# Antibody Fv variants against BolA

The target is the DNA-binding transcriptional regulator BolA from Alphaproteobacteria: MSRADEIQSKLEAAFEASQIEVRNDSGRHAGHSGDDGSGESHFHVVLRAPEFAGQSRIARHRAVHSALGPELVSAIHALSLDLDT

The starting Fv, with VH and VL each numbered sequentially: VH: EVQLVESGGGLVQPGGSLRLSCAASGFTFSDFLMNWVRQAPGKGLEWVGEIRLIGSIWTTHYAESVKGRFTISRDDSKNSLYLQMNSLKTEDTAVYYCARDRADHEDSDDPTYKEAPWGQGTTVTVSS VL: DIVMTQTPLSLSVTPGQPASISCKSSQSGVLSDFSRFLNWVLQKPGQSPQRLIYEASKRDSGVPDRFSGSGSGTDFTLKISRVEAEDVGVYYCMQNLLTTTFGQGTKLEIK

Co-folded model of the target and the binder:
């Protein structure tokens, strides 16, 4: 299971999302510091979920990191998030 | 007034079990992520674990040093946080604090939502 | 796991003199807003911990303005412009973005 598939699965399990998009951006960072050479180090997530209504940006970020868990997040060098309802 | 009060600490032998409680008052308990943090004698603060509601699922995370042995739970109807500690080791000897983290909601008119209270701690001693 | 590294681990300061404590995070670039999850906590002798600074630079209510926090990315600093006797204790930086992790602590003593 790729990291993108793992991210998708954890977000699907945690949120009643109307949209989940997981994009592997690792190719854009090849050869830079922080690139581990795996091709699975940089990700962008778009998540649209009704439970984000009334939550601050800080709360949304923490909820996503909690859903992914420390093991998965520690394997990712960079994770960017686009979170909304 | 926002308050957190830990209880249930005591002396226990290695391999034993103990259950800690944290009674919360003065705020809407269900709005907040809760933490357990411990401090061994003469040592720094060590996070033990957290619990919060994400969607319809209670989500917990634990420090590696306690994973598989400790279980965090909460009962929002009783404004209470719990730590079940099994298979205790001498290195689990510490003062245990419950601590409130940030609210999941946008800032509210209630000034207590910005507070970060800690309880007074309860002491667990694991010794033969 | 995000490791928080503090320097120095111990300070001995003459009253009225400044003090500065550095905190570095092991995770660079995970989130551009990491500073919003960087906190400073003080534990005075015999007391429970208390938060002083949240979001890297915002003082909690009742915290004197001689305490200031700064930093971005992975490098953060707590400064005390003029140390007073009641400032003795152990200062921890702490992140609460991904779980919670504390630095090792910096013990501040009066010389």
């Amino acid at each position: 299971m790729s990291r993108a598939d793992e991210i998708q699965s954890k977000l699907e399990a945690a949120f009643e999302a109307s949209q989940i998009e997981v994009r592997n951006d690792s190719g854009r960072h090849a050869g830079h510091s922080g690139d581990d050479g795996s091709g699975e180090s940089h990700f962008h997530v778009v998540l649209r979920a009704p439970e984000f209504a009334g939550q601050s940006r800080i709360a949304r970020h923490r909820a996503v990191h909690s859903a992914l868990g420390p093991e998965l997040v520690s394997a990712i060098h960079a994770l960017s998030l686009d979170l909304d309802t | 007034e926002v308050q957190l009060v830990e209880s249930g600490g005591g002396l226990v032998q290695p391999g034993g079990s103990l259950r800690l409680s944290c009674a919360a008052s003065g705020f809407t308990f269900s709005d907040f992520l809760m933490n357990w943090v411990r401090q061994a004698p003469g040592k720094g603060l060590e996070w033990v674990g957290e619990i919060r509601l994400i969607g319809s699922i209670w989500t917990t995370h634990y420090a590696e040093s306690v994973k598989g042995r400790f279980t965090i739970s909460r009962d929002d109807s009783k404004n209470s946080l719990y730590l079940q500690m099994n298979s205790l080791k001498t290195e689990d000897t510490a003062v245990y604090y419950c601590a409130r983290d940030r609210a999941d909601h946008e800032d509210s008119d209630d000034p207590t939502y910005k507070e970060a209270p800690w309880g007074q701690g309860t002491t667990v001693t694991v010794s033969s | 796991d995000i490791v928080m590294t503090q320097t120095p681990l111990s300070l001995s300061v003459t009253p009225g003199q400044p003090a500065s404590i550095s905190c570095k995070s092991s995770q660079s670039g995970v989130l551009s807003d990491f500073s919003r999850f960087l906190n400073w906590v003080l534990q005075k002798p015999g007391q429970s911990p208390q938060r002083l600074i949240y979001e890297a630079s915002k003082r909690d209510s009742g915290v004197p303005d001689r305490f200031s926090g700064s930093g971005s990315g992975t490098d953060f600093t707590l400064k005390i412009s003029r140390v007073e006797a009641e400032d003795v204790g152990v200062y921890y930086c702490m992140q609460n973005l991904l779980t919670t992790t504390f630095g090792q602590g910096t013990k501040l003593e009066i010389k």

Nothing here is measured in a lab: the structures are computed, and each outcome is judged from the predicted interface.

## VH E106->N and VL N96->W

Benchmarked against the starting design, our first template, this variant ranks lower for predicted binding. In the template, VH E106 forms a backbone hydrogen bond with target G54 and rests against Q55 and S56, while VL N96 touches target R62 and bonds to it through its backbone. The variant cannot be placed reliably on BolA. Tryptophan may be too bulky beside that arginine, but either change could be responsible.

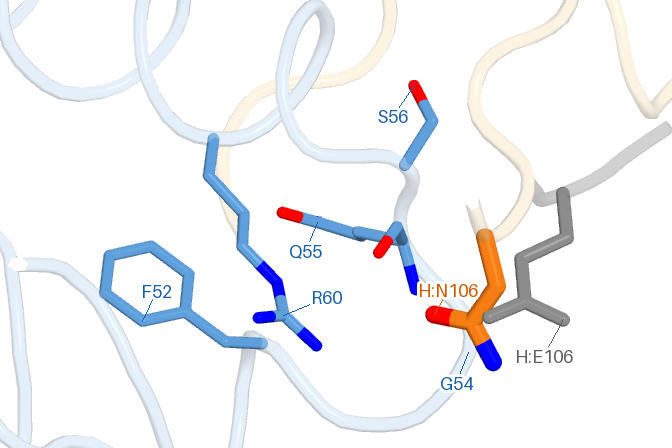
VH E106->N near target G54, Q55 and S56, with the old side chain gray, the new one orange and target residues blue. Here and below, any dashes link polar atoms that lie close in one sampled model; the text counts only contacts that most of the models share.

## VL L31->D and VL L98->I

This variant is predicted to bind BolA far better, and it becomes the template. VL L31 only leans on target H65, whereas aspartate hydrogen-bonds to both H61 and H65. Isoleucine at VL 98 keeps the leucine's contacts with target P70 and V73 but leaves H65, and VL V30 now touches target H65 and V73. A carboxylate is a natural partner for histidines, so the new bonds are a plausible explanation, though the two changes are not separated here.

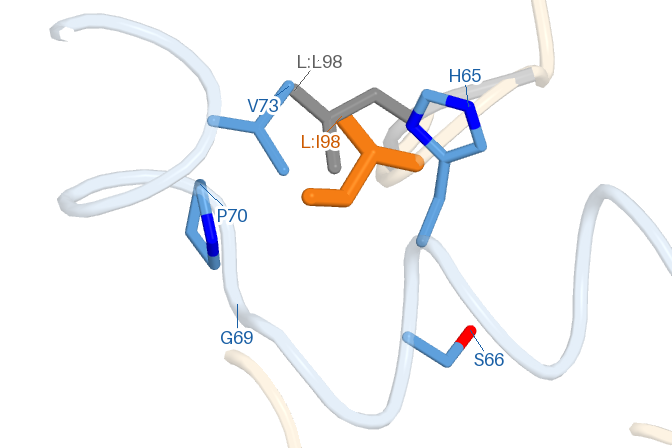
VL L98->I near target H65, P70 and V73.

## VL D33->T and VL E55->V

These changes are expected to make the Fv a weaker binder than the template. VL D33 forms a salt bridge with target R57, which neutral threonine trades for contact with target H61. VL E55 lies against target I58, while valine finds no consistent partner. Losing acids near a basic surface probably hurts, although their shares are unclear.

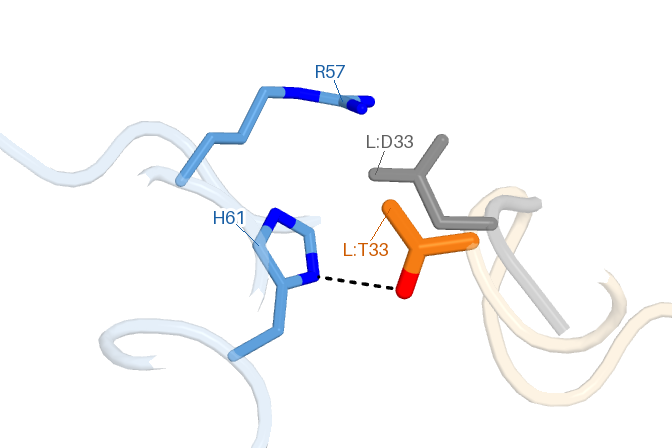
VL D33->T beside target R57 and H61.

## VH D104->N

In silico, this variant's affinity declines relative to the template. The aspartate sits against target Q55, but asparagine only grazes Q55 and A59. Elsewhere, the VH G55 backbone loses a hydrogen bond to target E51, and VH R52 leaves target A63 and approaches the similarly charged R62. Asparagine is nearly the same shape as aspartate, so the lost charge may matter in this setting.

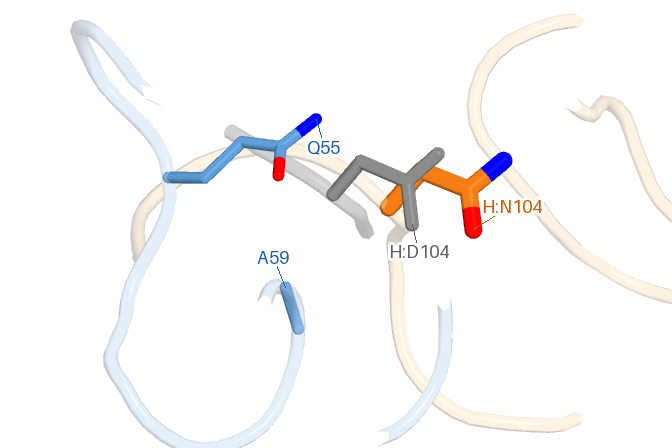
VH D104->N beside target Q55 and A59.

## VH S56->V

Compared with the template, this variant ranks far lower for predicted binding. The serine has no stable contact with BolA, and valine merely brushes target A14 and E16. The bond between neighboring VH G55 and target E51 disappears. A branched side chain may disturb the CDR-H2 loop, but the contacts alone do not explain so large a drop.

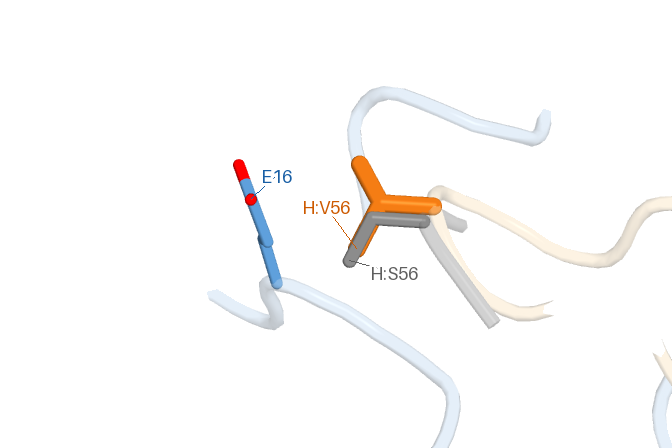
VH S56->V near target E16.

## VL D33->E

The VL D33->E variant probably binds better, going by the prediction, and becomes the template. Glutamate keeps the salt bridge to target R57 and also reaches H61. Backbone hydrogen bonds appear between VL V30 and target strand residue L79, and between VH D104 and target S56. The extra methylene seems to preserve the charge pair while letting the loops settle more favorably.

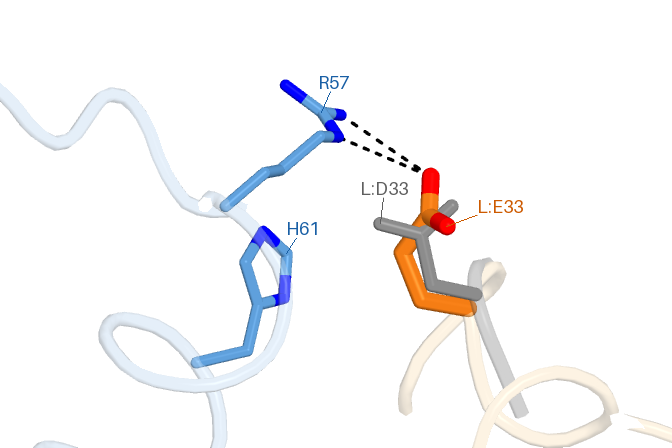
VL D33->E beside target R57 and H61.

## VH G55->L and VL I98->L

This pair is predicted to leave the Fv about as potent a binder as the template, so neither change is kept. Leucine at VH 55 replaces the backbone bond to target E51 with packing against F15, E51 and A63, while VH I54 loses target A14 and F15. At VL 98, leucine touches target S66 instead of P70 and V73. VL S32 also gains a backbone bond with target L79. The gains and losses may simply cancel.

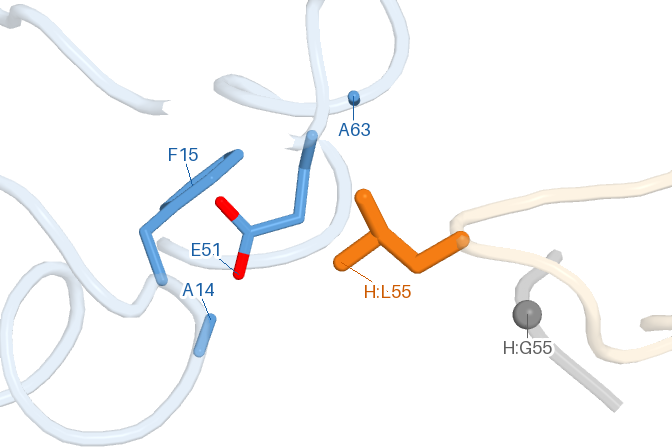
VH G55->L near target F15, E51 and A63, with the old binder laid onto the new pose.

## VL G29->W and VL F37->L

Computed affinity falls below the template's with this pair. Neither glycine nor tryptophan at VL 29 engages BolA consistently. VL F37 contacts target I58 and R62, and leucine retains only I58. VL R36 also pulls away from target R57 and I58. An aromatic ring may cover this helix better, though the tryptophan could carry its own cost.

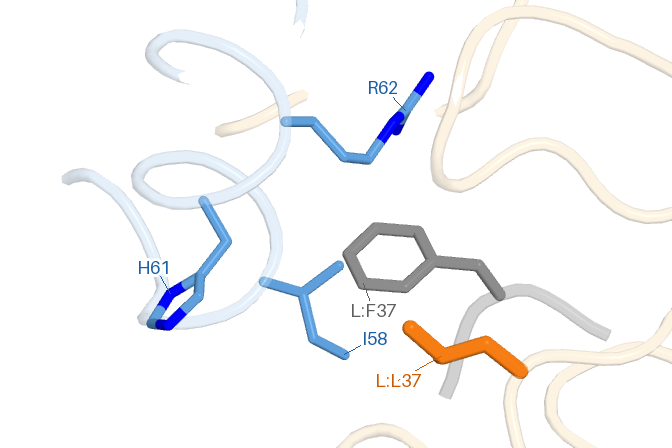
VL F37->L near target I58, H61 and R62.

## VH D104->N with VL E33 in place

Benchmarked against the current template, VH D104->N ranks lower for modelled binding. Here the aspartate both touches target Q55 and shares a backbone bond with S56, whereas asparagine just skims Q55 and A59. The bond from VH G55 to target E51 is lost again, suggesting that the effect spreads beyond CDR-H3.

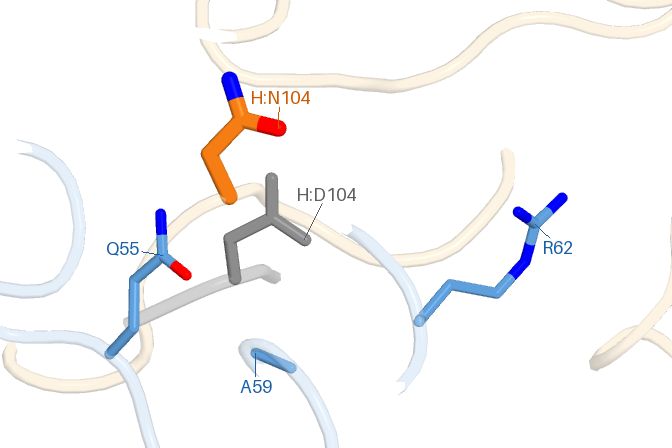
VH D104->N near target Q55, A59 and R62.

## VH E50->K and VH D104->Q

This variant is expected to bind far worse than the template. VH E50 makes only glancing contact with target S66, while VH D104 engages target Q55 and S56. No dependable binding arrangement emerges for the variant. Removing two acids and adding a lysine plausibly suits this arginine-bearing face poorly, but that is an inference from charge alone.

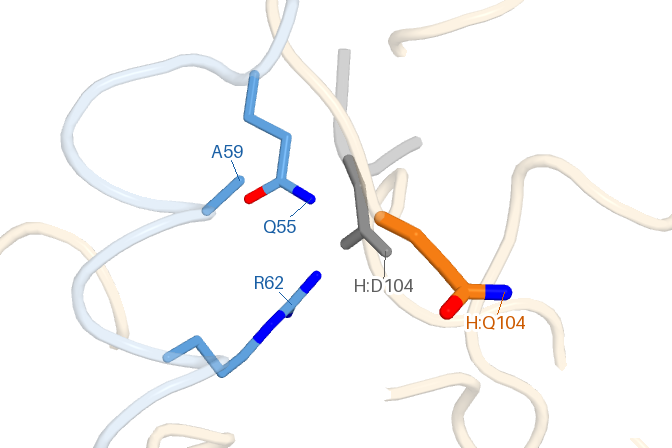
VH D104->Q near target Q55, A59 and R62, with the variant laid onto the template's pose.

## VH I54->V and VH E106->S

Together, these changes may weaken binding relative to the template, according to the prediction. VH I54 nestles among target A14, F15, S66 and A67, and the shorter valine reaches only S66 and A67. Serine at VH 106 gives up the glutamate's backbone bond with target G54 and hardly meets S56. The backbone bonds of VH G55 and D104 go too, so both loops appear less well anchored.

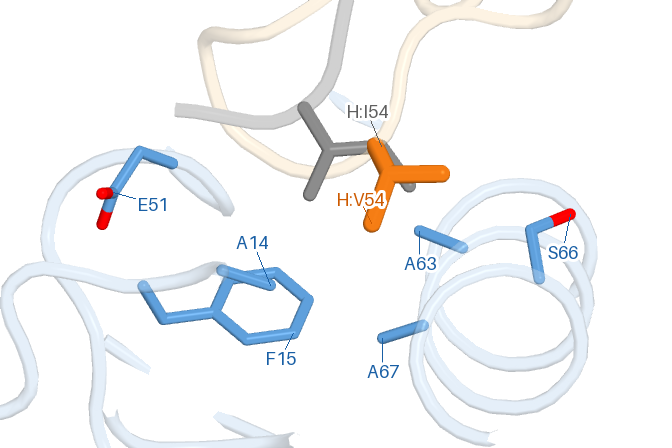
VH I54->V near target A14, F15, S66 and A67.

## VH G55->M

In silico, this variant's affinity drops far below the template's. Methionine loses the backbone bond to target E51 and lies against A14 and F15, the very contacts that VH I54 loses. VH R52 also leaves target A63. Leucine displaces VH I54 similarly but touches target E51 and A63, so methionine may pay the same price for less return.

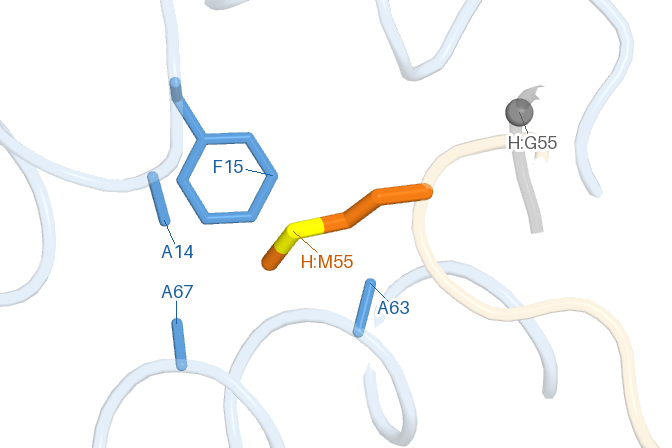
VH G55->M near target A14, F15 and A63, with the old binder laid onto the new pose.

## VH R52->K and VL G29->D

Set against the template, this variant ranks lower for predicted binding. VH R52 rests on target A63, whereas lysine hydrogen-bonds to S66 but brings its positive charge near target R62. Aspartate at VL 29, where glycine has no regular partner, only brushes the target around H77 to L79 and at S33 and G34. Repulsion and the lost bond between VH G55 and target E51 could both contribute.

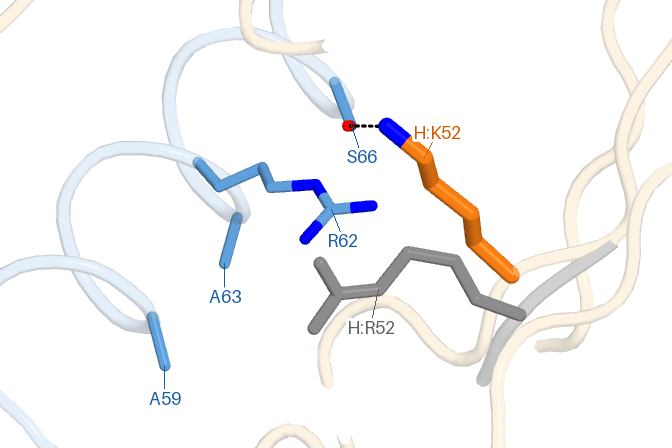
VH R52->K near target R62, A63 and S66.

## VH G55->L and VH D104->N

This variant is predicted to bind better, and it becomes the template. VH L55 again exchanges the backbone bond for packing against target F15, E51 and A63. This time VH N104 keeps the backbone pairing with target S56 and adds further hydrogen bonding there, though the Q55 contact goes. VH H105 gains a bond to the backbone of target G54, as does VL S32 to that of target L79.

Asparagine alone is unfavorable in both earlier tests, so the benefit appears to depend on the combination. Perhaps leucine supplies an anchor that no longer needs the bond to target E51, which is lost in both of those variants.

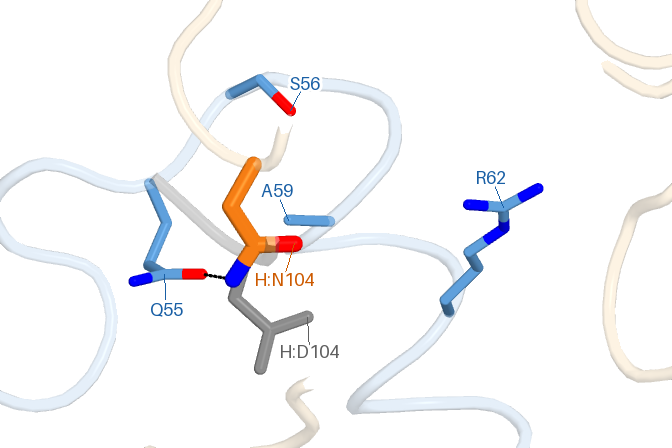
VH D104->N near target Q55, S56, A59 and R62.

## VH N104->L and VL F37->L

These changes are expected to make the Fv a far weaker binder than the template. Leucine at VH 104 loses the hydrogen bonding to target S56 and scarcely reaches Q55 and A59. Leucine at VL 37 keeps target I58 and R62 but loses H61. The new bonds from VH H105 and VL S32 vanish as well, which suggests a broad loosening that cannot be assigned to either change.

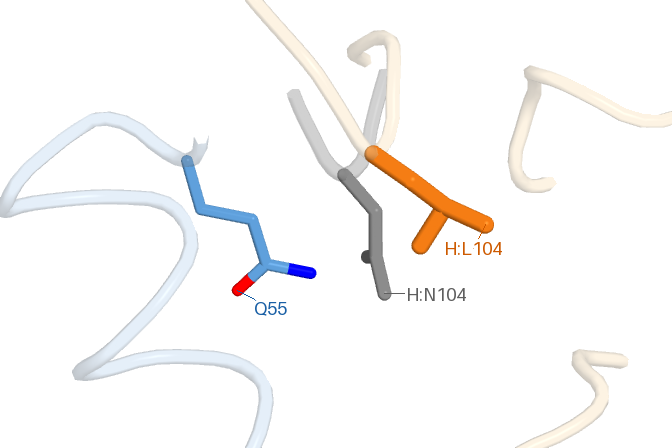
VH N104->L near target Q55, with the old binder laid onto the new pose.

## VL R36->N and VL F37->Y

Computed affinity declines sharply relative to the template. VL R36 lies against target R57 despite their shared charge, and VL F37 fits among target I58, H61 and R62. The variant's placement is too uncertain to read contacts from. The tyrosine hydroxyl may crowd that site, or the arginine's packing may outweigh its repulsion.

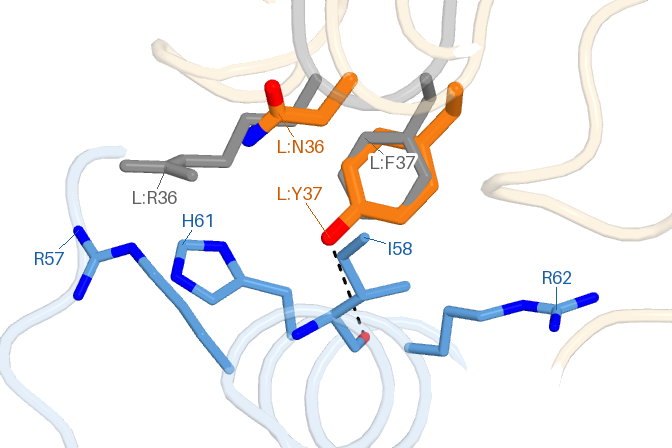
VL R36->N and VL F37->Y near target R57, I58, H61 and R62.

## The final design and what BolA wants

The best design overall carries VH G55->L and D104->N with VL L31->D, D33->E and L98->I. It ranks far above the start for predicted binding, and its interface is modelled with confidence.

Its sequence: VH: EVQLVESGGGLVQPGGSLRLSCAASGFTFSDFLMNWVRQAPGKGLEWVGEIRLILSIWTTHYAESVKGRFTISRDDSKNSLYLQMNSLKTEDTAVYYCARDRANHEDSDDPTYKEAPWGQGTTVTVSS VL: DIVMTQTPLSLSVTPGQPASISCKSSQSGVDSEFSRFLNWVLQKPGQSPQRLIYEASKRDSGVPDRFSGSGSGTDFTLKISRVEAEDVGVYYCMQNLITTTFGQGTKLEIK

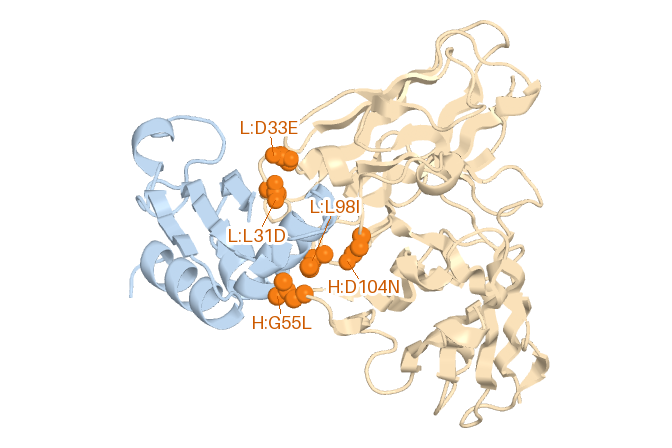
The whole final complex, with BolA pale blue, the Fv pale orange and side chains that differ from the start as orange spheres.

The predictions favor acids facing BolA's helix from R57 to H65: VL E33 for R57, VL D31 for H61 and H65, and VH D101 for R62. Phenylalanine at VL 37 covers the same helix, and VL L97 and I98 rest against target H65.

Around that core, they favor hydrophobic VH I54 and L55 on the target patch of F15, A63 and S66. Backbone hydrogen bonds hold the edges, with CDR-H3 along target G54 to R57 and VL V30 and S32 on target L79. VH 104 does best small and polar, with asparagine favored only alongside VH L55.

They argue against valine at VH 56 and methionine at VH 55. On the less direct evidence of paired changes, also avoid removing the acid at VL 33 or VH 106, shortening VH I54, replacing VL F37, or adding positive charge at VH 50.